Q: The target is the crAss001_48 related protein from Streptococcus equi: MMFKKRIKDGKNHAIITGGAGYKTEDNKMKPHQKRFVEEYRQLTQRLSKLDKMLKKYAQGTLGFEPDCPIRLLQEQRRVMSEYVDILEARAKFEGVDLE

The starting binder is a nanobody, numbered sequentially rather than by an antibody scheme: EVQLVESGGGLVQAGGSLRLFCAASGFTLSDYLAAWLRQAPGKRREWVALILRSGSPIYADSVKDRFTISRDNAKNTVSLQMNSLKPEDTAIYFCARDDRSNSLLWGQGTQVTVSS

Predicted structure:
């Protein structure tokens, strides 16, 4: 993995060049990169839904009682959040645009 | 204005230790992936250590077990403890955070020189 120096807005920026700039420039992704982006999208959507449900539970506004202990769902949220962080870090190294 | 400022560099003998600091201003550092990079003379900039938003650290093989990245959320800083330093660790060290798209924002850097 290589970094190129770039001056942006009068500040130092690095472009991660381990294939990233090339892929970004021609806007093509390999099949495994497309699957990676889709995995990230699905994970973030599921995490958002879980987070919303847990917030309603904490506020007493959830319209049902979860079938499993709430602490287990809270741990699931923690694990999913860590996975999101890892995928975002991988995207930087692999040159995949998640935006 | 968004800024990262590195400090703590200097001259040290092989086997010695240094602690680098990175102060962030204009944003909350813990909302981002943060990293330490380094660039030796005549070489490309390379990744050294990464800290996830959760606080979990990840290290390059060349520094694992010798370097420790940590974050102080109250001070809005990230630091790099460098132990058992070797001459090949001589470089300018940069603190970085992710910048949107496929780039990083980094500071001016701090020089670390390890003499044998």
């Amino acid at each position: 993995m290589m970094f190129k120096k770039r001056i942006k807005d009068g500040k130092n920026h690095a472009i991660i060049t381990g294939g990233a700039g090339y892929k970004t420039e021609d806007n093509k992704m390999k099949p495994h990169q497309k699957r990676f982006v889709e995995e990230y999208r699905q994970l973030t959507q599921r995490l958002s839904k879980l987070d919303k449900m847990l917030k309603k539970y904490a506020q007493g506004t959830l319209g049902f009682e979860p079938d499993c202990p709430i602490r287990l769902l809270q741990e699931q949220r923690r694990v999913m959040s860590e996975y999101v962080d890892i995928l975002e870090a991988r995207a930087k190294f692999e040159g995949v645009d998640l935006e | 204005e968004v800024q990262l400022v590195e400090s703590g560099g200097g001259l040290v003998q092989a086997g010695g230790s240094l602690r680098l600091f990175c102060a962030a201003s204009g944003f909350t550092l813990s909302d981002y992936l943060a990293a330490w990079l380094r660039q030796a003379p005549g070489k490309r900039r390379e990744w050294v250590a990464l800290i996830l938003r959760s606080g979990s650290p990840i290290y390059a093989d060349s520094v694992k077990d010798r370097f420790t990245i940590s974050r102080d959320n109250a001070k809005n800083t990230v630091s790099l403890q460098m132990n058992s330093l070797k001459p090949e660790d001589t470089a300018i060290y940069f603190c970085a955070r992710d910048d949107r798209s496929n780039s990083l924002l980094w500071g001016q850097g701090t020089q670390v020189t390890v003499s044998s």

What is the site like?

A: The target's helical part presents acidic Glu82, Asp85 and Glu88 alongside Ala89, Lys92 and Phe93. Strand residues, including His13 to Ile15, and loop residues, including Phe3 and Val96 to Glu99, complete the surface. All structures and outcomes here are computed predictions, not laboratory measurements. The starting nanobody, which has no reliable pose, is our initial reference, meaning the best design so far.

Q: What comes of p.Leu33Met in the binder's CDR1 and p.Arg100Lys in CDR3?

A: Predicted affinity increases, and this becomes the reference. A pose emerges with Met33 against target Ala89 and Lys100 grazing target Lys92 and Glu99. Flexible methionine may fit well over the small alanine, but either replacement could be responsible.

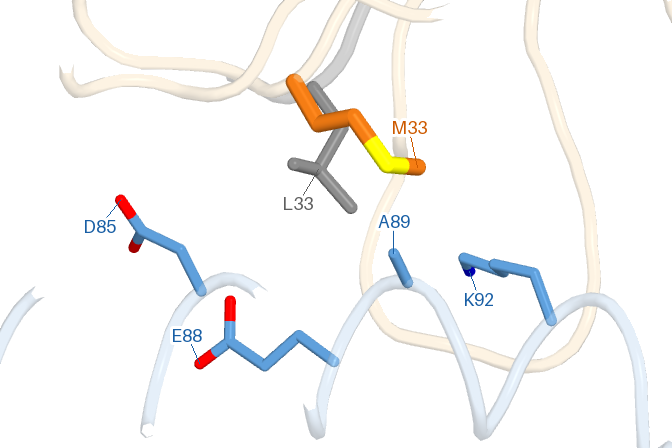
The p.Leu33Met site, with the old side chain gray, the new one orange, and target Asp85, Glu88, Ala89 and Lys92 blue. The close-ups each come from a single predicted structure, whose polar contacts are dashed; the text goes by what most predictions agree on, which may be fewer bonds.

Q: And p.Leu52Arg and p.Arg53Asn in CDR2, with p.Lys100Glu?

A: They are predicted to destabilize the complex severely, leaving no reliable pose. In the reference, Leu52 and Arg53 rest against target Asp85, and Arg53 forms salt bridges with target Asp85 and Glu88. Neutral asparagine cannot supply that charge pairing.

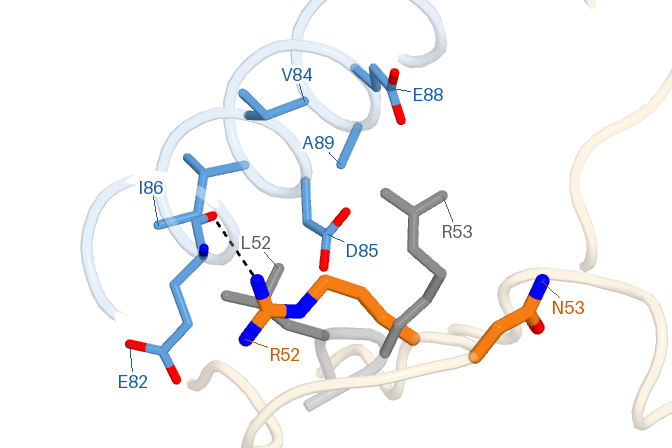
Replacements p.Leu52Arg and p.Arg53Asn beside target Glu82, Asp85 and Glu88.

Q: What about p.Arg53Pro, p.Ser54Gly and p.Ser56Lys, all in CDR2?

A: This round scores far below the reference and cannot be placed confidently. It removes both the Arg53 charge and the serine hydroxyls that hydrogen-bond to target Glu82, all groups suited to an acidic surface.

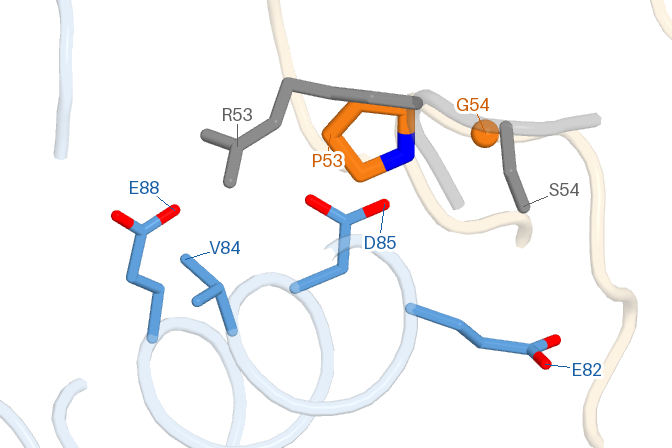
Replacements p.Arg53Pro and p.Ser54Gly beside target Glu82, Asp85 and Glu88.

Q: How do p.Asn102Ile and p.Leu105Thr fare in CDR3?

A: They are predicted to be neutral, so the reference stays. Both old residues made only glancing contacts. Ile102 now lies against target Val96 and Asp97, and Thr105 against target Ile7, without evident net benefit.

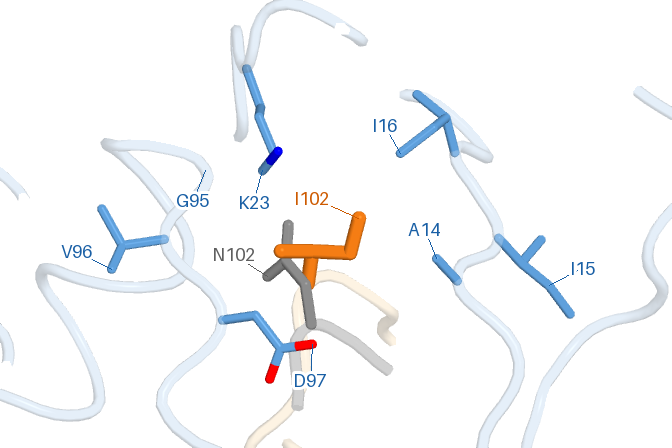
Replacement p.Asn102Ile near target Ile15, Val96 and Asp97.

Q: What of p.Leu52Ala and p.Ser54Asn, with p.Ser103Asp in CDR3?

A: Predicted affinity decreases sharply, and the pose becomes uncertain. Alanine offers target Asp85 less surface, and asparagine may not reproduce serine's bond to target Glu82. Ser103 had a backbone hydrogen bond with target Lys92, whose fate is unknown.

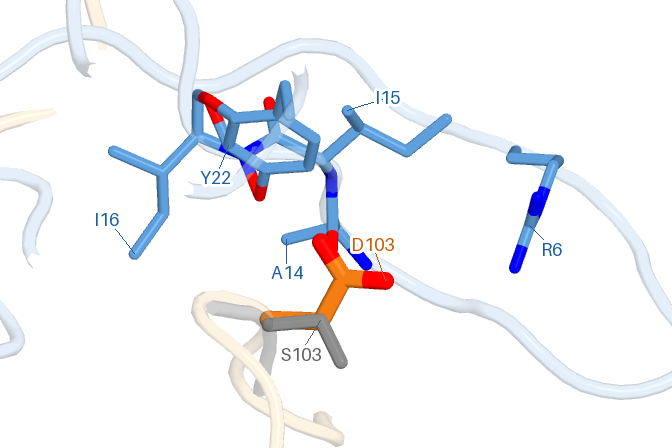
Replacement p.Ser103Asp laid onto the earlier pose, near target Arg6, Ala14 and Ile15.

Q: And p.Asp99Ala, p.Asn102Ile and p.Ser103Tyr in CDR3?

A: The combination is predicted to be beneficial and becomes the reference. Ala99 makes a backbone hydrogen bond with target Lys92, which aspartate only brushed. Ile102 settles against target Gly95, Val96 and Asp97, while Tyr103 keeps the backbone bond to target Lys92 and adds packing against target Ile15. Binder Ser101 gains bonds to target Asp97 and Glu99, though Trp106 leaves target Lys5. Added nonpolar contact and hydrogen bonding may both help.

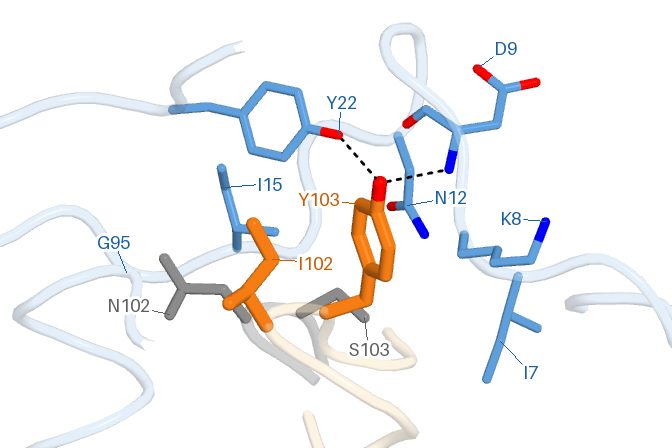
Replacements p.Asn102Ile and p.Ser103Tyr with target Lys8, Ile15 and Gly95.

Q: What happens with p.Leu52His and p.Lys100Leu?

A: They are predicted to be strongly deleterious, with no dependable placement. Histidine's polar ring may fit poorly where leucine met target Asp85, and Leu100 removes a positive charge near target Glu99.

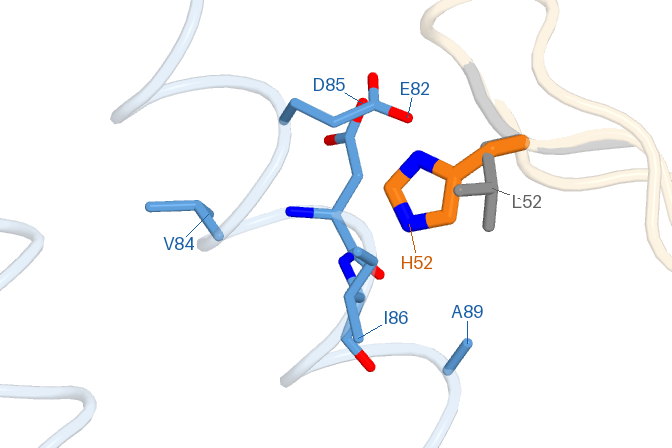
Replacement p.Leu52His laid onto the earlier pose, near target Glu82, Asp85 and Ile86.

Q: How about p.Leu50Arg in CDR2, with p.Ser54Gly and p.Ile102Phe?

A: The variant scores far below the reference, and its pose is unresolved. A charged side chain replaces the leucine touching target Phe93, the hydroxyl bonded to target Glu82 disappears, and a bulkier ring replaces the isoleucine beside target Val96. Any of these could contribute.

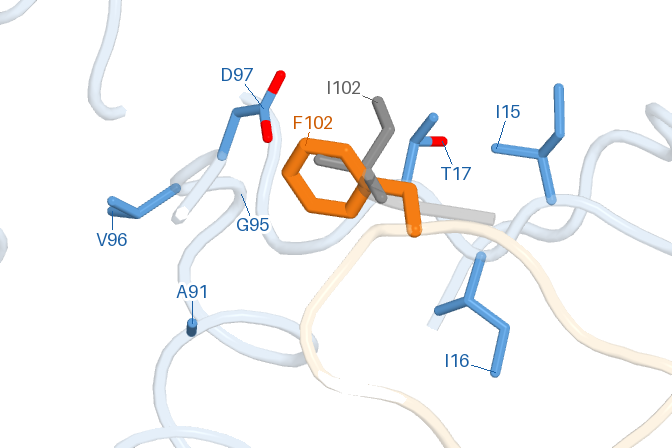
Replacement p.Ile102Phe among target Ile15, Gly95, Val96 and Asp97.

Q: And p.Leu52Val with p.Ser101Gly in CDR3?

A: Predicted affinity decreases steeply, and no clear pose remains. Shorter valine may not reach target Asp85. Glycine lacks the hydroxyl that bonded to target Asp97 and may loosen the loop.

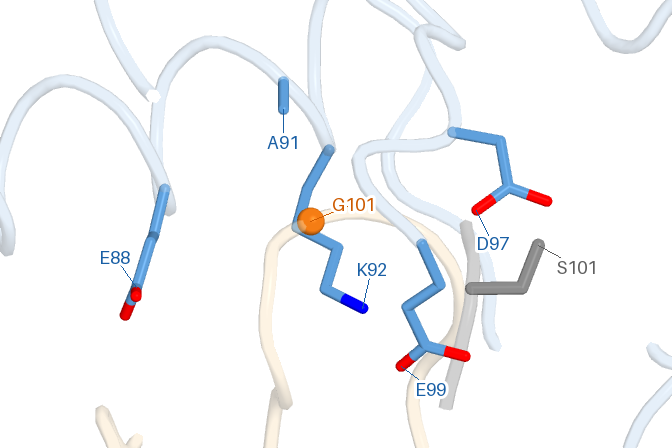
Replacement p.Ser101Gly laid onto the earlier pose, near target Lys92, Asp97 and Glu99.

Q: What do p.Arg53Trp, p.Ile102Asp and p.Tyr103Arg do?

A: They are predicted to destabilize the complex greatly, with no trustworthy pose. Tryptophan cannot form the Arg53 salt bridges, Asp102 may repel target Asp97, and the aromatic ring at position 103, beside target Ile15, is gone.

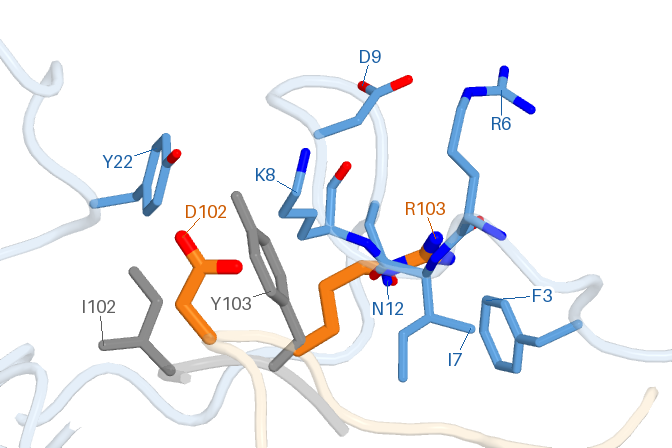
Replacements p.Tyr103Arg and p.Ile102Asp laid onto the earlier pose, near target Arg6, Lys8 and Asp9.

Q: What about p.Leu104Tyr and p.Leu105Phe in CDR3?

A: This pair scores below the reference. Tyr104 still touches target Ile16 and reaches target Lys92, but loses the backbone-to-backbone hydrogen bond with target Ala14. Phe105 meets target Asn12, while framework Trp106 leaves target Phe3. The larger rings may disturb pairing with the target strand.

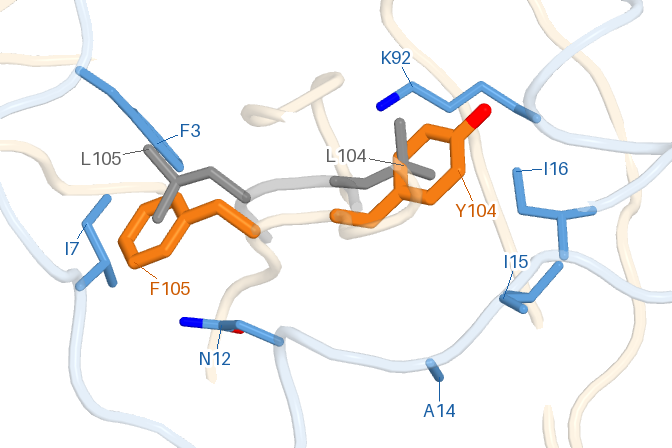
Replacements p.Leu104Tyr and p.Leu105Phe with target Asn12, Ala14, Ile16 and Lys92.

Q: And p.Leu52Gln with p.Ser54Asp?

A: They are predicted to be highly deleterious, and placement becomes unreliable. Aspartate puts a negative charge where serine bonded to target Glu82, probably causing repulsion, while polar glutamine replaces the leucine against target Asp85.

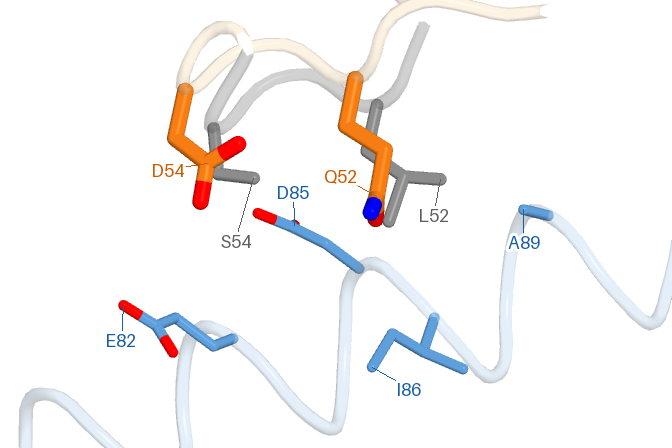
Replacements p.Leu52Gln and p.Ser54Asp beside target Glu82 and Asp85.

Q: How do p.Ser101Asp and p.Leu104Val compare?

A: Predicted affinity decreases. Asp101 gains a salt bridge with target Lys8 but gives up bonds to target Asp97 and Glu99, whereas Val104 preserves leucine's contacts. Binder Leu50 leaves target Phe93, as Met33 reaches target Glu88 and Trp47 reaches target Met1. These mixed changes do not clearly explain the decline.

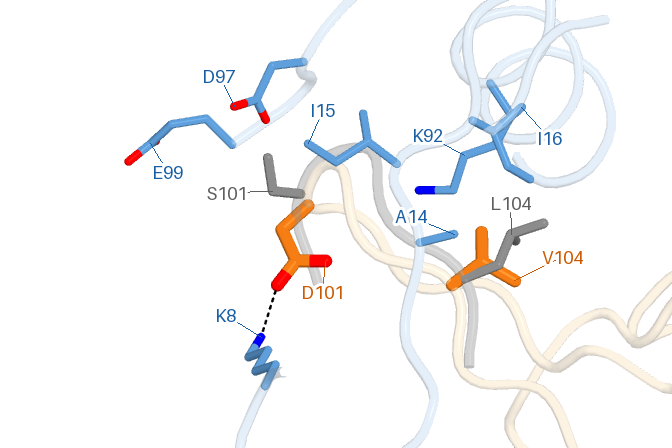
Replacements p.Leu104Val and p.Ser101Asp with target Lys8, Ala14 and Asp97.

Q: What of p.Ser54Arg, p.Ser101Arg and p.Leu105Pro?

A: The round scores far below the reference, without a convincing pose. Long arginines replace the small serines bonded to target Glu82 and Asp97, and proline may distort the backbone beside target Ala14.

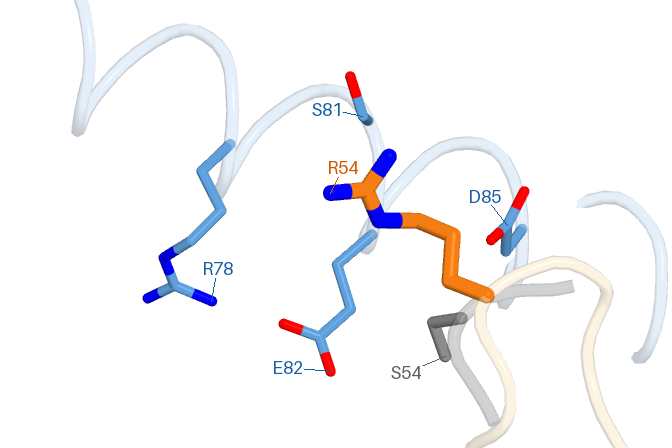
Replacement p.Ser54Arg near target Arg78, Ser81, Glu82 and Asp85.

Q: And p.Leu50Arg with p.Ser56Tyr?

A: Predicted affinity decreases drastically, and the pose is undetermined. Arginine may suit the surroundings of target Phe93 poorly, and tyrosine may be too large to reproduce the Ser56 bond to target Glu82.

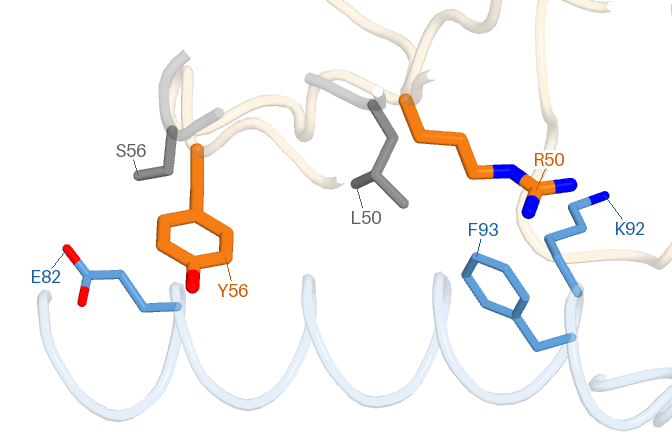
Replacements p.Leu50Arg and p.Ser56Tyr with target Glu82, Lys92 and Phe93.

Q: What about p.Ser54Arg with p.Asp98Leu in CDR3?

A: The pair is predicted to be deleterious. Arg54 merely skims target Glu82 and its neighbors, and Leu98 trades a salt bridge with target Lys92 for packing. Binder Met33 and Arg53 gain contacts, while Leu50, Ser101 and Ile102 lose some. The lost polar bonds may explain the decline, although a pose evidently can survive without Ser54.

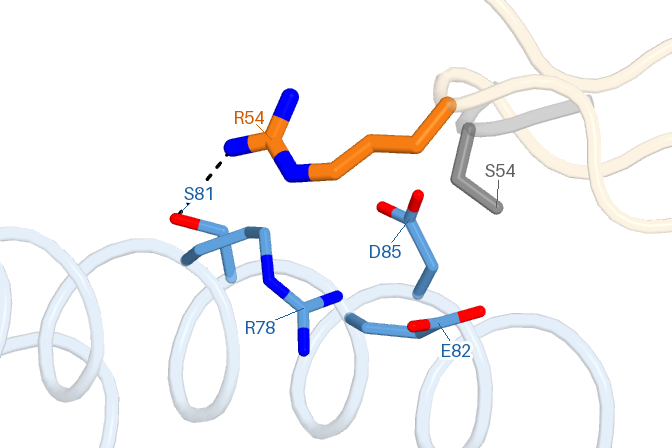
Replacement p.Ser54Arg alongside target Arg78, Ser81, Glu82 and Asp85.

Q: How do p.Ser54Asn, p.Ser101Arg and p.Ile102Met fare?

A: They are predicted to destabilize the complex heavily, leaving no settled pose. The hydroxyls bonded to target Glu82 and Asp97 both disappear, and methionine may fit the target loop around Val96 differently from branched isoleucine.

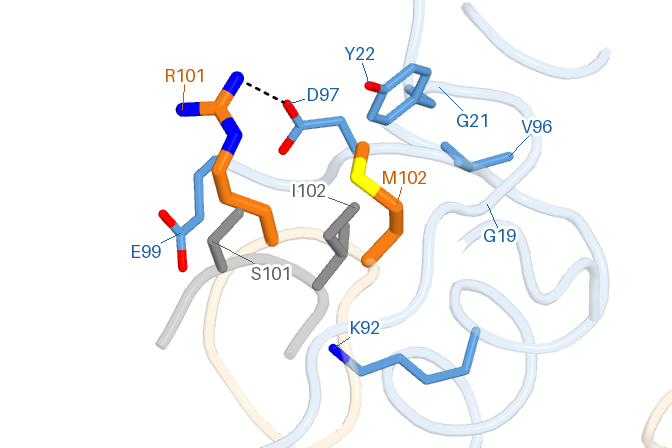
Replacements p.Ile102Met and p.Ser101Arg with target Val96, Asp97 and Glu99.

Q: And p.Ser54Pro with p.Tyr103Phe?

A: This scores far below the reference and lacks a reliable pose. Phenylalanine keeps a ring that could meet target Ile15, so proline, which removes the hydroxyl facing target Glu82 and constrains the backbone, seems the likelier cause.

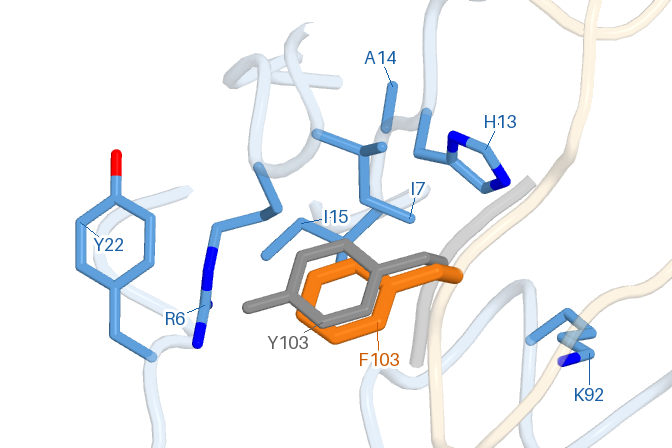
Replacement p.Tyr103Phe near target Arg6, His13, Ile15 and Lys92.

Q: What comes of p.Leu50Gln and p.Leu104Met?

A: They are predicted to stabilize the complex greatly, giving a new reference. Gln50 leaves target Phe93 and only grazes target Ala89. Met104 keeps the backbone bond with target Ala14 while shifting its packing from target Ile16 to Lys92. Binder Met33 adds contact with target Asp85 and Glu88, Leu52 reaches target Glu82, and Asp98 no longer sits near the like charge of target Glu88. Ser101 loses its bond to target Asp97, and Ile102 leaves target Gly95. Closer seating on the helix may explain the gain, but neither replacement is isolated.

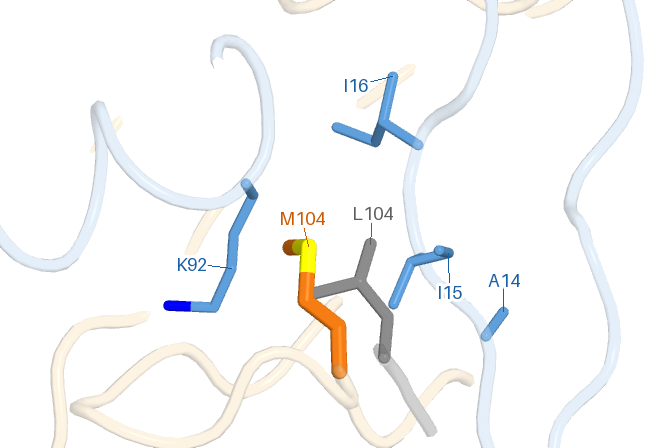
Replacement p.Leu104Met with target Ala14, Ile15, Ile16 and Lys92.

Q: Which design is best overall?

A: That latest reference, which scores far above the start and has a confidently predicted interface. It carries p.Leu33Met, p.Leu50Gln, p.Asp99Ala, p.Arg100Lys, p.Asn102Ile, p.Ser103Tyr and p.Leu104Met.

Its sequence is: EVQLVESGGGLVQAGGSLRLFCAASGFTLSDYMAAWLRQAPGKRREWVAQILRSGSPIYADSVKDRFTISRDNAKNTVSLQMNSLKPEDTAIYFCARDAKSIYMLWGQGTQVTVSS

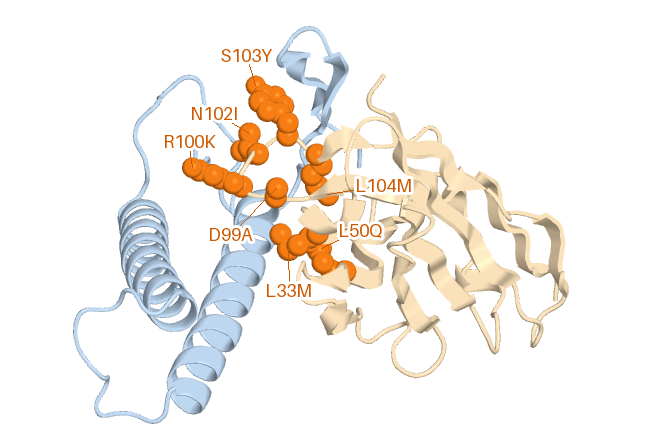
The whole final complex, with the target pale blue, the binder pale orange, and side chains that differ from the start as orange spheres.

Q: So what does this target want from a binder?

A: Along the target helix, the predictions favor positive Arg53 paired with target Asp85 and Glu88, small hydroxyl-bearing Ser54 and Ser56 at target Glu82, and nonpolar packing from binder Met33 and Leu52. Position 50 accepts neutral, polar glutamine.

In CDR3, they favor acidic Asp98 opposite target Lys92, small residues at 99 and 101 making backbone bonds with that lysine, and long, positive Lys100 near target Glu88 and Glu99. Nonpolar Ile102 and aromatic Tyr103 cover target strand residues, and flexible Met104 pairs its backbone with target Ala14. Framework Trp47 and Trp106 cover target Phe93 and Phe3, respectively.

The predictions disfavor variants that replace binder residues 52, 53, 54, 56 or 101, put arginine at 50, or put aromatic rings at both 104 and 105. Every round combines replacements, so these preferences remain inferences about individual positions.